The target is an ABC transporter permease from Pseudomonas, and the sequence shown may be only one domain of it: MIKHFYLETPLHLLMKLKWGINRFNECVEINEPGQQFFPAVYYAFDCGVTAWSMVDWVWKYHNSEIVKRFGPKRNDFAEWVRQSSDHLRICYQLATSAKHRGVDNFADHGLRTGVEWLPEEPFSAGSTAGSPMVRHRYYFSMDDSGTKRQVGEVLEGAYLFWCQELRIPPIVE
The binder is a nanobody, numbered like the target by simple position along the chain, and its starting sequence is: QVQLVESGGALVQPGGSLRLSCAASGFKVRFNIMRWYRQAPGKEREWVAGMERNSGSTSYEDSVKGRFTISRDDARNTVYLQMNSLKPEDTAVYYCNVDRIFEYWGQGTQVTVSS

In silico complex, binder last:
Amino acid sequence: MIKHFYLETPLHLLMKLKWGINRFNECVEINEPGQQFFPAVYYAFDCGVTAWSMVDWVWKYHNSEIVKRFGPKRNDFAEWVRQSSDHLRICYQLATSAKHRGVDNFADHGLRTGVEWLPEEPFSAGSTAGSPMVRHRYYFSMDDSGTKRQVGEVLEGAYLFWCQELRIPPIVE
Amino acid sequence: QVQLVESGGALVQPGGSLRLSCAASGFKVRFNIMRWYRQAPGKEREWVAGMERNSGSTSYEDSVKGRFTISRDDARNTVYLQMNSLKPEDTAVYYCNVDRIFEYWGQGTQVTVSS
Repeated sequence: MIKHFYLETPLHLLMKLKWGINRFNECVEINEPGQQFFPAVYYAFDCGVTAWSMVDWVWKYHNSEIVKRFGPKRNDFAEWVRQSSDHLRICYQLATSAKHRGVDNFADHGLRTGVEWLPEEPFSAGSTAGSPMVRHRYYFSMDDSGTKRQVGEVLEGAYLFWCQELRIPPIVE
Repeated sequence: QVQLVESGGALVQPGGSLRLSCAASGFKVRFNIMRWYRQAPGKEREWVAGMERNSGSTSYEDSVKGRFTISRDDARNTVYLQMNSLKPEDTAVYYCNVDRIFEYWGQGTQVTVSS
């Protein structure tokens, strides 16, 4: 039986993750306020959940290798992933927060999220000498226990972690 | 990307001491089981010492116990093997190893113990 609309392997889920990250980046790059805010939010959360869900897919697909190294408990492997990548730990926190309606457990992890509508740097050196064409974009940021991070960097870092660990060449576009 | 680089291998006299280093990149040594292996000419690669993730609990192959000490510096992301009371039988290429989903090896560093 084919499940998940032909998304059957960790490679397939990883490709979906990269596709989603590209959609997030497109949404935050468009300089039209309001229209791309909610799609960017949707992609950010979907990508975070997808990146964390890779733990379960990798656990199933590479089970014999993982059990040799981490023992028979999925949660020991999952803890190792969180310890090994701050980006995956943050994706875990986002995914867990979504399941618990986001309110009660977020503060326990020291993670806070925010969105800023800020000017982008001007195109050229002409910005200092002529008429600046200042564009705005959404900057999705996080405060991870005092460390400020951009959501796009967290999502890309989570993607690259899985590429590295699964020995899959990353798609750089 | 995961990379391990060993250094500190040298020629030493029997009874001497040597400290090997394994500089890691692409991951944090604290959160991974780190191991030293060695391979003498014509022999299979053998485990020498290991350090558990987090706790840093150590274990040693019987022939090096009491002479070799594995340690790590989390700030420098480096694992060490202090080798004391070296014997000709310790002559080998020494390799640093980490197991993630797949295992990774360094290039090795040559230790030669001869009079």
Structures and effects on binding alike are calculated from models, and no experiment has yet tested them.

## Step 1: p.Phe31Tyr/p.Asp99Glu/p.Phe102Arg

One swap in CDR1 and two in CDR3, p.Phe31Tyr/p.Asp99Glu/p.Phe102Arg, are together predicted to improve binding. All three carry forward into the working design, the best version so far.

Phe31 packs against the target's Gln83. Tyr31 keeps that contact, and its backbone now hydrogen-bonds to the target's Trp80. Residue 99 holds its salt bridge with the target's Arg69 as either Asp or Glu. Phe102 packs on the target's Glu165, Leu166 and Arg167; Arg102 gives up Leu166 and sits near Arg167, a like charge. Nearby, binder Ile101 gains packing on the target's Ile66 and Phe70. One plausible benefit is that Arg102 brings a positive charge close to acidic Glu165, but the three swaps arrive together and their shares can't be separated.

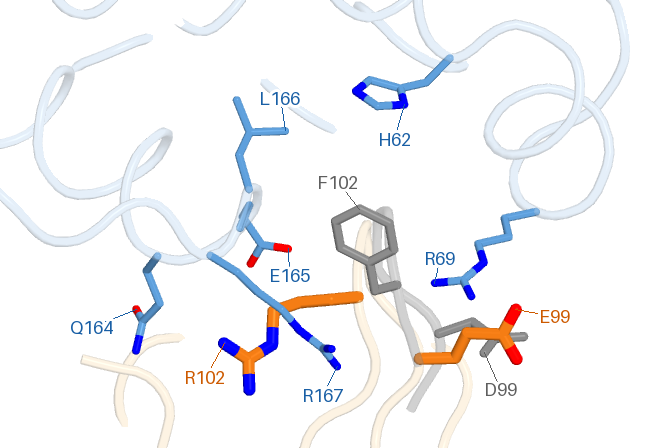
Close-up of p.Phe102Arg and p.Asp99Glu with target residues Arg69, Glu165, Leu166 and Arg167; the old side chains are gray, the new ones orange and the target blue. Throughout, dashed lines are the polar contacts of just the one model drawn; the text follows the consensus of the predictions, so the two can differ.

## Step 2: p.Arg53Met

In CDR2, p.Arg53Met is strongly disfavored by the calculation, so the working design keeps Arg53.

The Arg53 side chain hydrogen-bonds to the backbone of the target's Arg69 and packs on the target's Phe70. With Met53 the model no longer places the binder reliably, so no new contacts can be read. Methionine is long enough to pack but has no charge and cannot offer the same hydrogen bond, which probably accounts for some of the loss.

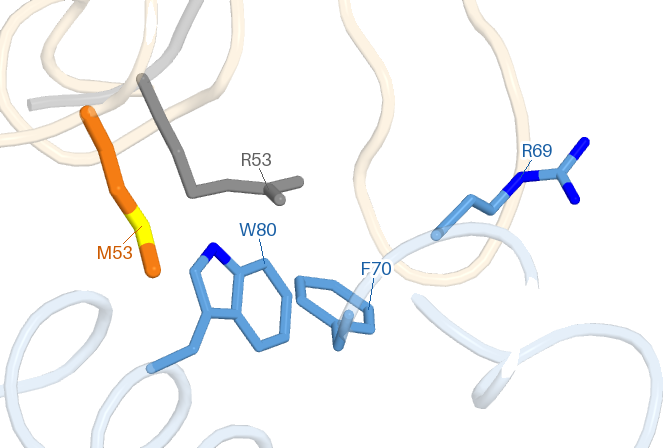
Close-up of p.Arg53Met with target residues Arg69, Phe70 and Trp80.

## Step 3: p.Tyr31Ile/p.Ile101Ser/p.Tyr104Phe

This step joins one CDR1 swap to two in CDR3: p.Tyr31Ile/p.Ile101Ser/p.Tyr104Phe. The combination underperforms the working design in silico by a wide margin and is dropped.

In the working design, Ile101 packs among the target's Ile66, Phe70, Phe77 and Trp80, and also touches Glu165. Tyr31 packs on Gln83, while Tyr104 packs on Gln164 and Glu165 and hydrogen-bonds to Glu165. The altered binder has no dependable modelled position. Serine is small and polar, so it would likely fill a greasy pocket poorly, but this trio can't show which swap does the damage.

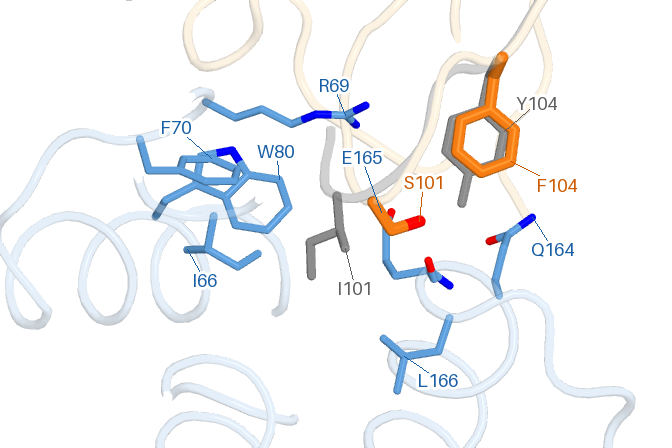
Close-up of p.Ile101Ser and p.Tyr104Phe, laid onto the earlier design's pose, with target residues Ile66, Phe70, Trp80, Gln164 and Glu165.

## Step 4: p.Arg100Lys/p.Ile101Leu

Two neighbors in CDR3 change here, p.Arg100Lys/p.Ile101Leu, and the pair is predicted to impair binding. Arg100 and Ile101 stay.

On paper little moves. Lys100 keeps the salt bridge with the target's Glu165, the packing on Trp80 and Glu165, and the backbone hydrogen bond to Arg69. Leu101 keeps its backbone bonds to Arg69 and Glu165 and most of its packing, losing only the target's Phe70. That one lost contact seems thin as an explanation, and the contacts don't settle the matter.

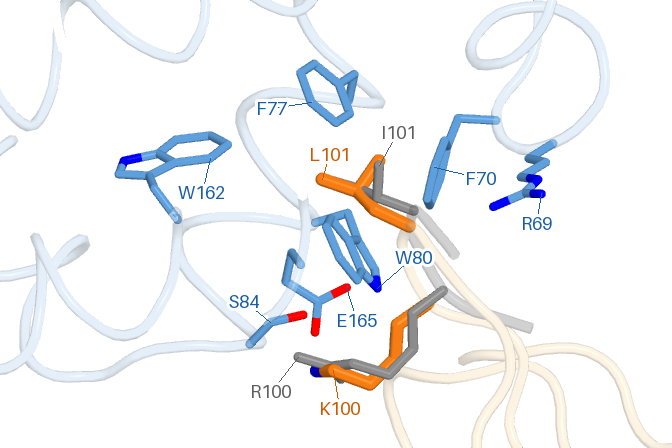
Close-up of p.Ile101Leu and p.Arg100Lys with target residues Arg69, Phe70, Phe77, Trp80 and Glu165.

## Step 5: p.Arg100Lys/p.Ile101Met

The same CDR3 pair changes again, now as p.Arg100Lys/p.Ile101Met. The calculation disfavors it heavily, and the working design is unchanged.

The two residues being replaced supply the Glu165 salt bridge and the packing on Ile66, Phe70, Phe77 and Trp80 of the target. This time the modelled complex is too uncertain for its contacts to be trusted. Beside step 4, the only difference is Met rather than Leu at position 101, so with Lys100 present Met is predicted to be the poorer choice. Methionine's flexible, unbranched chain may suit this hydrophobic site less well.

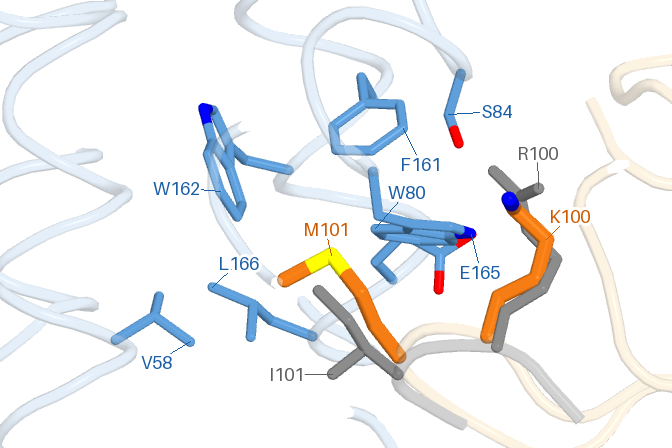
Close-up of p.Ile101Met and p.Arg100Lys, laid onto the earlier design's pose, with target residues Trp80, Phe161, Trp162, Glu165 and Leu166.

## Step 6: p.Arg100Lys

Now p.Arg100Lys is tried alone, and it underperforms in silico. Arg100 remains.

Lys100 still forms the salt bridge with the target's Glu165 and packs on Trp80, but it loses its packing on Glu165 and its backbone hydrogen bond to Arg69. Nearby, Ile101 loses its backbone bond to Glu165, and Arg102 and Tyr104 each lose some packing. Conserving the charge is evidently not enough in the model. Arginine's larger, flatter charged group may simply cover more of this surface, although step 4 shows that lysine can retain the listed contacts and still score as a loss.

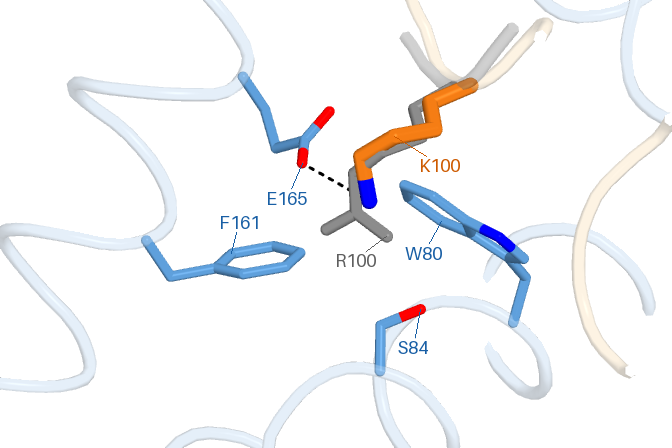
Close-up of p.Arg100Lys with target residues Trp80, Ser84, Phe161 and Glu165.

## Step 7: p.Glu99Trp

In CDR3, p.Glu99Trp is predicted to impair binding severely. The working design retains Glu99.

Glu99 packs on the target's Arg69 and pairs with it in a salt bridge. Trp99 still packs on Arg69 and adds the target's Lys68, but the salt bridge is gone. Elsewhere, Arg53 loses its hydrogen bond to the Arg69 backbone, and Ile101 no longer packs on Phe70. The likely reason is charge: a neutral ring replaces an acid beside two basic residues.

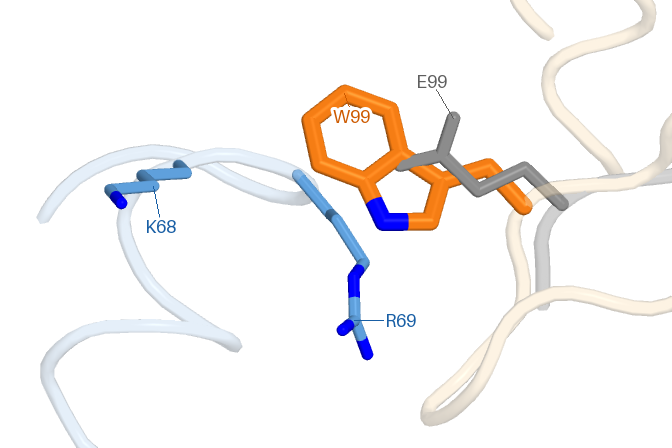
Close-up of p.Glu99Trp with target residues Lys68 and Arg69.

## Step 8: p.Glu99Gln/p.Tyr104His

Two CDR3 swaps, p.Glu99Gln/p.Tyr104His, fare much worse than the working design by calculation, and neither is kept.

Gln99 is nearly the same size as Glu99 and still packs on the target's Arg69, but it is neutral and the salt bridge disappears. His104 holds no lasting contact, whereas Tyr104 packed on the target's Gln164 and Glu165 and hydrogen-bonded to Glu165. Arg53 also loses its contacts with Arg69 and Phe70. The missing acid at position 99 probably contributes, though the pair leaves its share unknown.

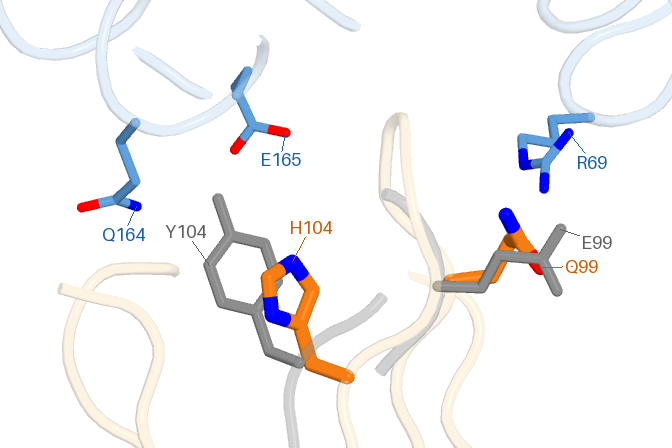
Close-up of p.Tyr104His and p.Glu99Gln with target residues Arg69, Gln164 and Glu165.

## Step 9: p.Tyr31Asn/p.Glu103Gly/p.Tyr104Phe

The next trio spans CDR1 and CDR3: p.Tyr31Asn/p.Glu103Gly/p.Tyr104Phe. It is strongly disfavored by the calculation, leaving the working design as it was.

Before the change, Tyr31 packs on the target's Gln83, Tyr104 engages Gln164 and Glu165, and Glu103 has only slight contact with Arg69 and Arg167. Afterwards the predicted placement is unreliable. Two aromatic or polar contacts are put at risk and an acid is removed near basic residues, any of which could matter; the trio doesn't say which.

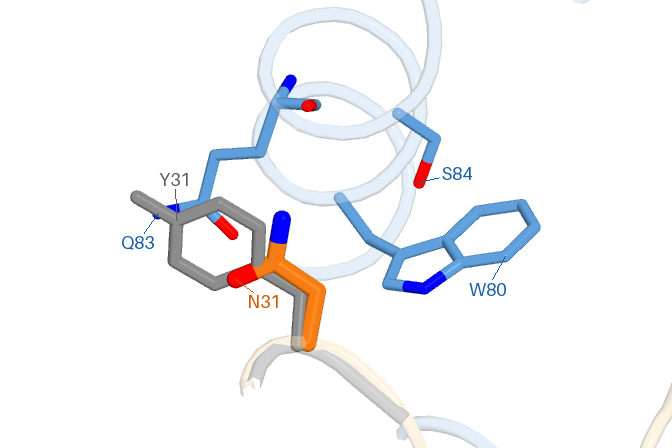
Close-up of p.Tyr31Asn, laid onto the earlier design's pose, with target residues Trp80, Gln83 and Ser84.

## Step 10: p.Glu99Tyr/p.Arg102Lys/p.Tyr104Leu

With p.Glu99Tyr/p.Arg102Lys/p.Tyr104Leu, three CDR3 positions change at once, and the predicted loss is large. None of them is carried forward.

Glu99 gives up its negative charge, and with it the means to form a salt bridge to the target's Arg69. Leu104 lacks the hydroxyl and ring that Tyr104 brings to Gln164 and Glu165. Lys102 at least preserves the positive charge near Glu165. The model finds no trustworthy arrangement for this version. Losing the acid at 99 is a reasonable suspect, since Trp99 alone also does badly, but the three effects remain entangled.

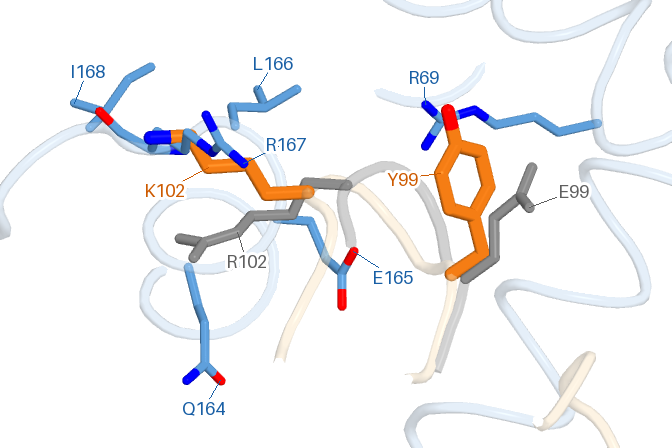
Close-up of p.Glu99Tyr and p.Arg102Lys, laid onto the earlier design's pose, with target residues Arg69, Gln164, Glu165 and Arg167.

## Step 11: p.Tyr104Phe

Alone in CDR3, p.Tyr104Phe is predicted to impair binding, so Tyr104 stays.

This swap removes a single hydroxyl group. Tyr104 packs on the target's Gln164 and Glu165 and hydrogen-bonds to Glu165; Phe104 only grazes them and Arg167. Ile101 loses its packing on Phe70 and Arg102 its packing on Glu165, while Glu103 gains a backbone hydrogen bond to Arg167. The lost polar group is the likely cause, as phenylalanine cannot replace that hydrogen bond.

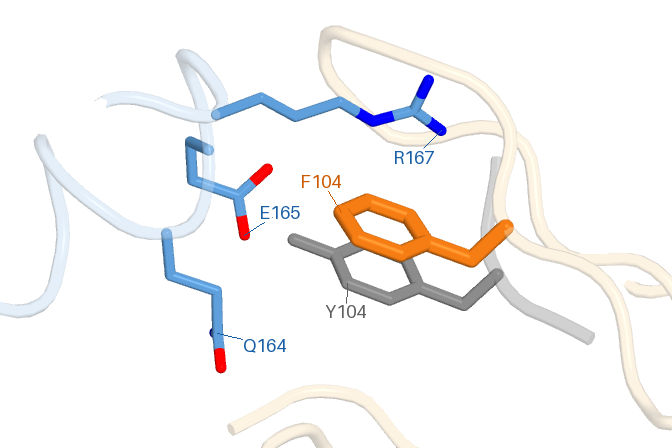
Close-up of p.Tyr104Phe with target residues Gln164, Glu165 and Arg167.

## Step 12: p.Arg53Val

Position 53 in CDR2 returns with p.Arg53Val, which underperforms badly in silico. Arg53 is retained.

As in step 2, the residue being replaced hydrogen-bonds to the backbone of the target's Arg69 and packs on Phe70, and the new complex has no reliable modelled position. Valine is short as well as uncharged. Because long Met and short Val both fail in the predictions, loss of the polar, charged group is a likelier common cause than length alone.

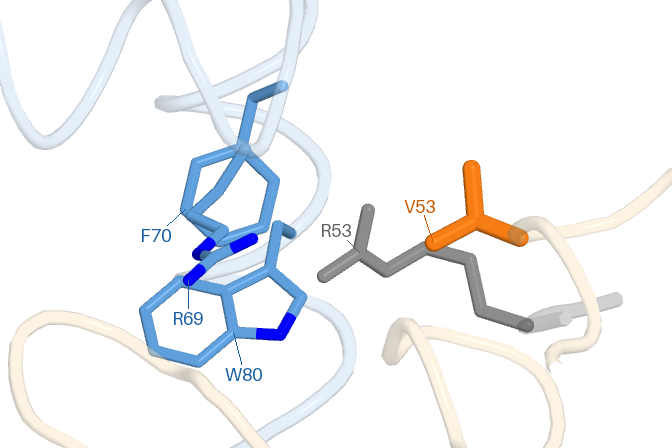
Close-up of p.Arg53Val with target residues Arg69, Phe70 and Trp80.

## Step 13: p.Tyr31Asn/p.Tyr104Asn

Asparagine replaces tyrosine in both CDR1 and CDR3 in p.Tyr31Asn/p.Tyr104Asn. The pair is disfavored by the calculation, and both tyrosines remain.

Asn31 keeps the backbone hydrogen bond to the target's Trp80 but not the packing on Gln83. Asn104 exchanges its contacts with Gln164 and Glu165 for a hydrogen bond to Arg167. Arg53 also loses its bond to the Arg69 backbone. Asparagine is polar but small and has no ring, so reduced packing probably outweighs the new hydrogen bonds; the split between the two positions is unknown.

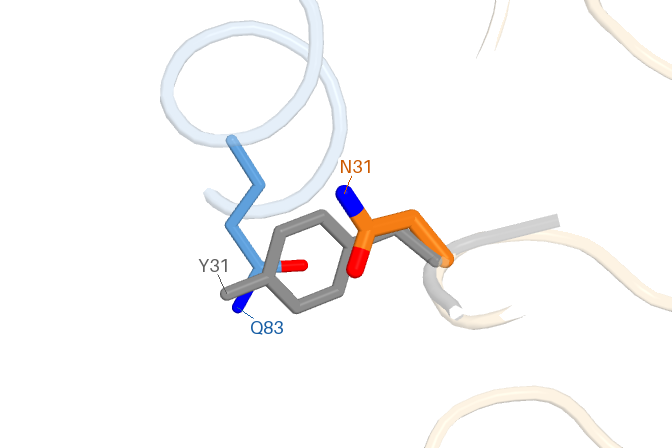
Close-up of p.Tyr31Asn with target residue Gln83.

## Step 14: p.Glu99Gly/p.Arg100Tyr

Adjacent CDR3 charges both vanish in p.Glu99Gly/p.Arg100Tyr, and binding is predicted to suffer greatly. The working design keeps its charged pair.

Glu99 makes the salt bridge with the target's Arg69, and Arg100 makes the one with Glu165 while packing on Trp80. Neither Gly99 nor Tyr100 can form a salt bridge. The model can't position the altered binder with confidence, which fits the loss of both charges without showing which counts for more.

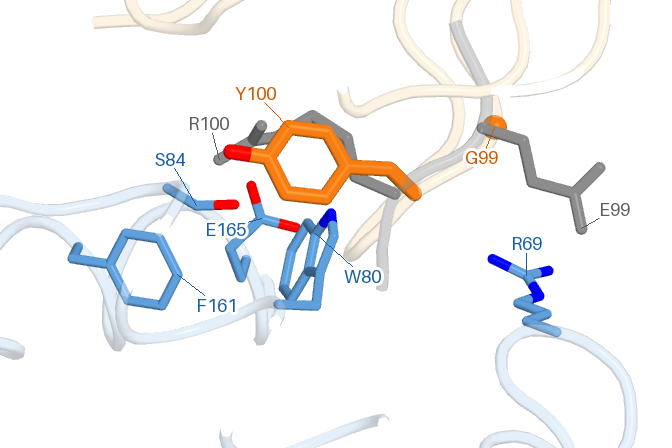
Close-up of p.Arg100Tyr and p.Glu99Gly, laid onto the earlier design's pose, with target residues Arg69, Trp80 and Glu165.

## Step 15: p.Arg53Thr/p.Arg100Tyr/p.Glu103Ala

One CDR2 swap joins two in CDR3 as p.Arg53Thr/p.Arg100Tyr/p.Glu103Ala. Together they fall far below the working design in silico and are discarded.

Thr53 is shorter than arginine and uncharged, where Arg53 bonds to the Arg69 backbone. Tyr100 cannot keep the salt bridge with the target's Glu165. Ala103 removes an acid that makes only slight contact. No firm complex emerges from the model. The missing arginine charges probably weigh most, given how Arg53 and Arg100 respond to single swaps, but this trio can't prove it.

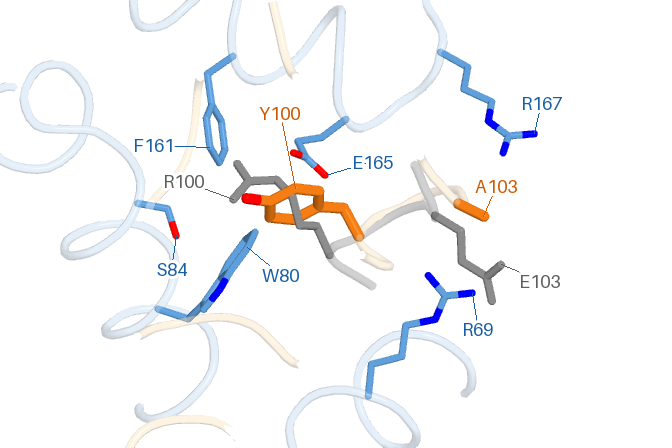
Close-up of p.Arg100Tyr and p.Glu103Ala, laid onto the earlier design's pose, with target residues Arg69, Trp80, Glu165 and Arg167.

## Step 16: p.Glu103Asp

Late in CDR3, p.Glu103Asp outperforms the working design in silico and is carried forward.

Glu103 has only slight contact with the target's Arg69 and Arg167. Asp103, with the same charge on a shorter side chain, forms a salt bridge with Arg69. Glu99 gives up its own salt bridge to Arg69, so the link moves rather than doubles. The shorter acid may simply fit better here, but an exchanged salt bridge doesn't fully explain the gain.

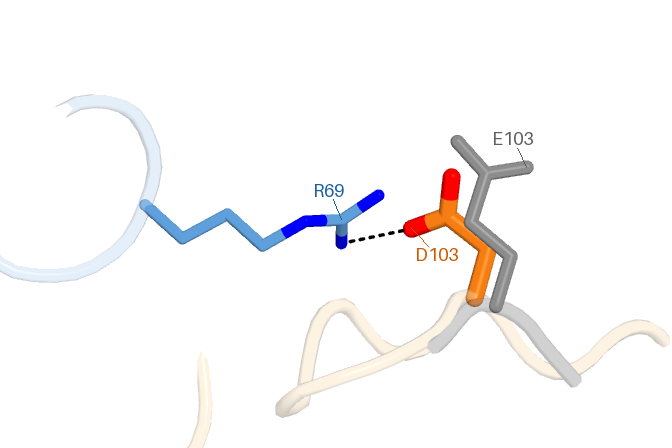
Close-up of p.Glu103Asp with target residue Arg69.

## Step 17: p.Asn32Gln/p.Ile33Thr

Neighboring CDR1 residues change in p.Asn32Gln/p.Ile33Thr, and the pair is favored by the calculation. Both swaps enter the working design.

Asn32 hydrogen-bonds to the target's Trp80. Gln32, one carbon longer with the same amide group, keeps that bond, adds one to the target's Ser84 and packs on Trp80. Residue 33 has no steady target contact as Ile or Thr. The extra reach of Gln32 is the likelier source of the gain, though an indirect effect of Thr33 can't be excluded.

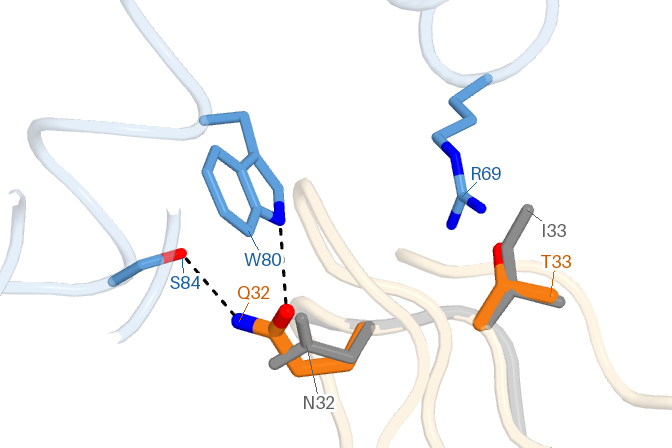
Close-up of p.Asn32Gln and p.Ile33Thr with target residues Arg69, Trp80 and Ser84.

## Step 18: p.Glu99Pro/p.Asp103Glu

Two CDR3 swaps, p.Glu99Pro/p.Asp103Glu, are predicted to impair binding severely. Glu99 and Asp103 stay.

Pro99 still packs on the target's Arg69, and Glu103 keeps a salt bridge with it. Meanwhile Arg53 loses its packing on Phe70, and Arg102 loses its hydrogen bond to the Gln164 backbone. A salt bridge to Arg69 is therefore not sufficient in the model. Proline is rigid and uncharged, which may disturb the loop, but the pair doesn't isolate its effect.

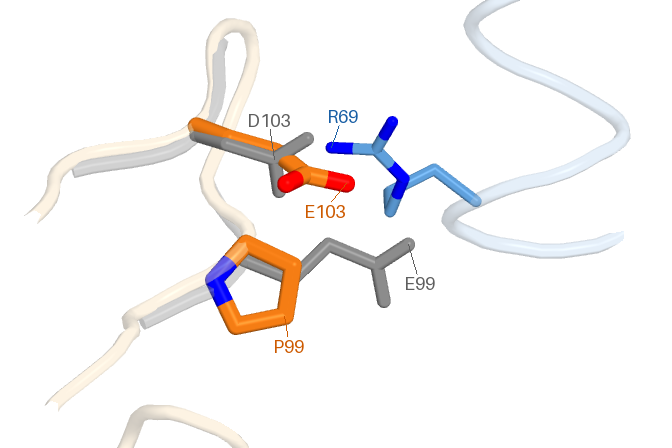
Close-up of p.Asp103Glu and p.Glu99Pro with target residue Arg69.

## The final design

The best design overall is the one standing after step 17. It carries p.Phe31Tyr/p.Asn32Gln/p.Ile33Thr/p.Asp99Glu/p.Phe102Arg/p.Glu103Asp, and is predicted to bind far better than the start: QVQLVESGGALVQPGGSLRLSCAASGFKVRYQTMRWYRQAPGKEREWVAGMERNSGSTSYEDSVKGRFTISRDDARNTVYLQMNSLKPEDTAVYYCNVERIRDYWGQGTQVTVSS

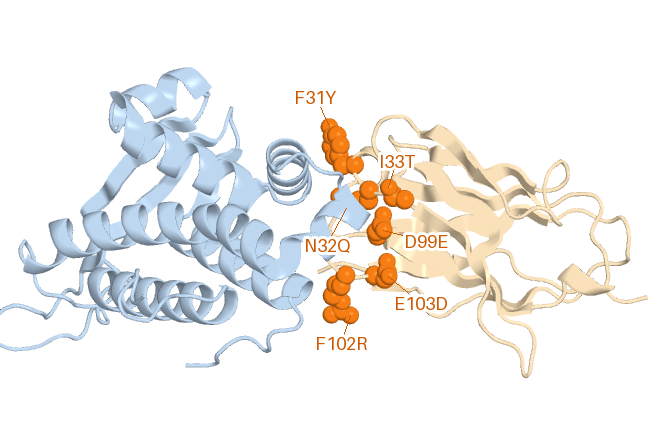
The whole final complex, with the target pale blue, the binder pale orange and the side chains that differ from the start shown as orange spheres.

## What this target wants from a binder

The predictions favor a CDR3 that combines charge with a greasy center. Arg100 faces the target's Glu165 and Trp80, and lysine alone is a poorer substitute. Ile101 sits among Ile66, Phe77, Trp80 and Trp162; a hydrophobic side chain suits it, but Met looks worse than Ile when Lys100 is present, and Leu was never isolated.

Near the target's Arg69, the predictions favor acids: Glu at 99 and Asp at 103. Trp99 alone is costly, and every neutral residue tried at 99 accompanies a large loss. Tyr104 needs both its ring and its hydroxyl near Gln164 and Glu165, since Phe104 alone does worse. Arg102 belongs to a favorable trio, but its own value is unproven.

In CDR2, keep Arg53: uncharged Met and Val each cause a large predicted loss. In CDR1, Gln32 reaches Trp80 and Ser84, and Tyr31 packs on Gln83, though neither was tested alone.

Above all, avoid trading the charged groups at 53, 99 and 100 for neutral ones, and don't assume that a preserved salt bridge preserves predicted binding.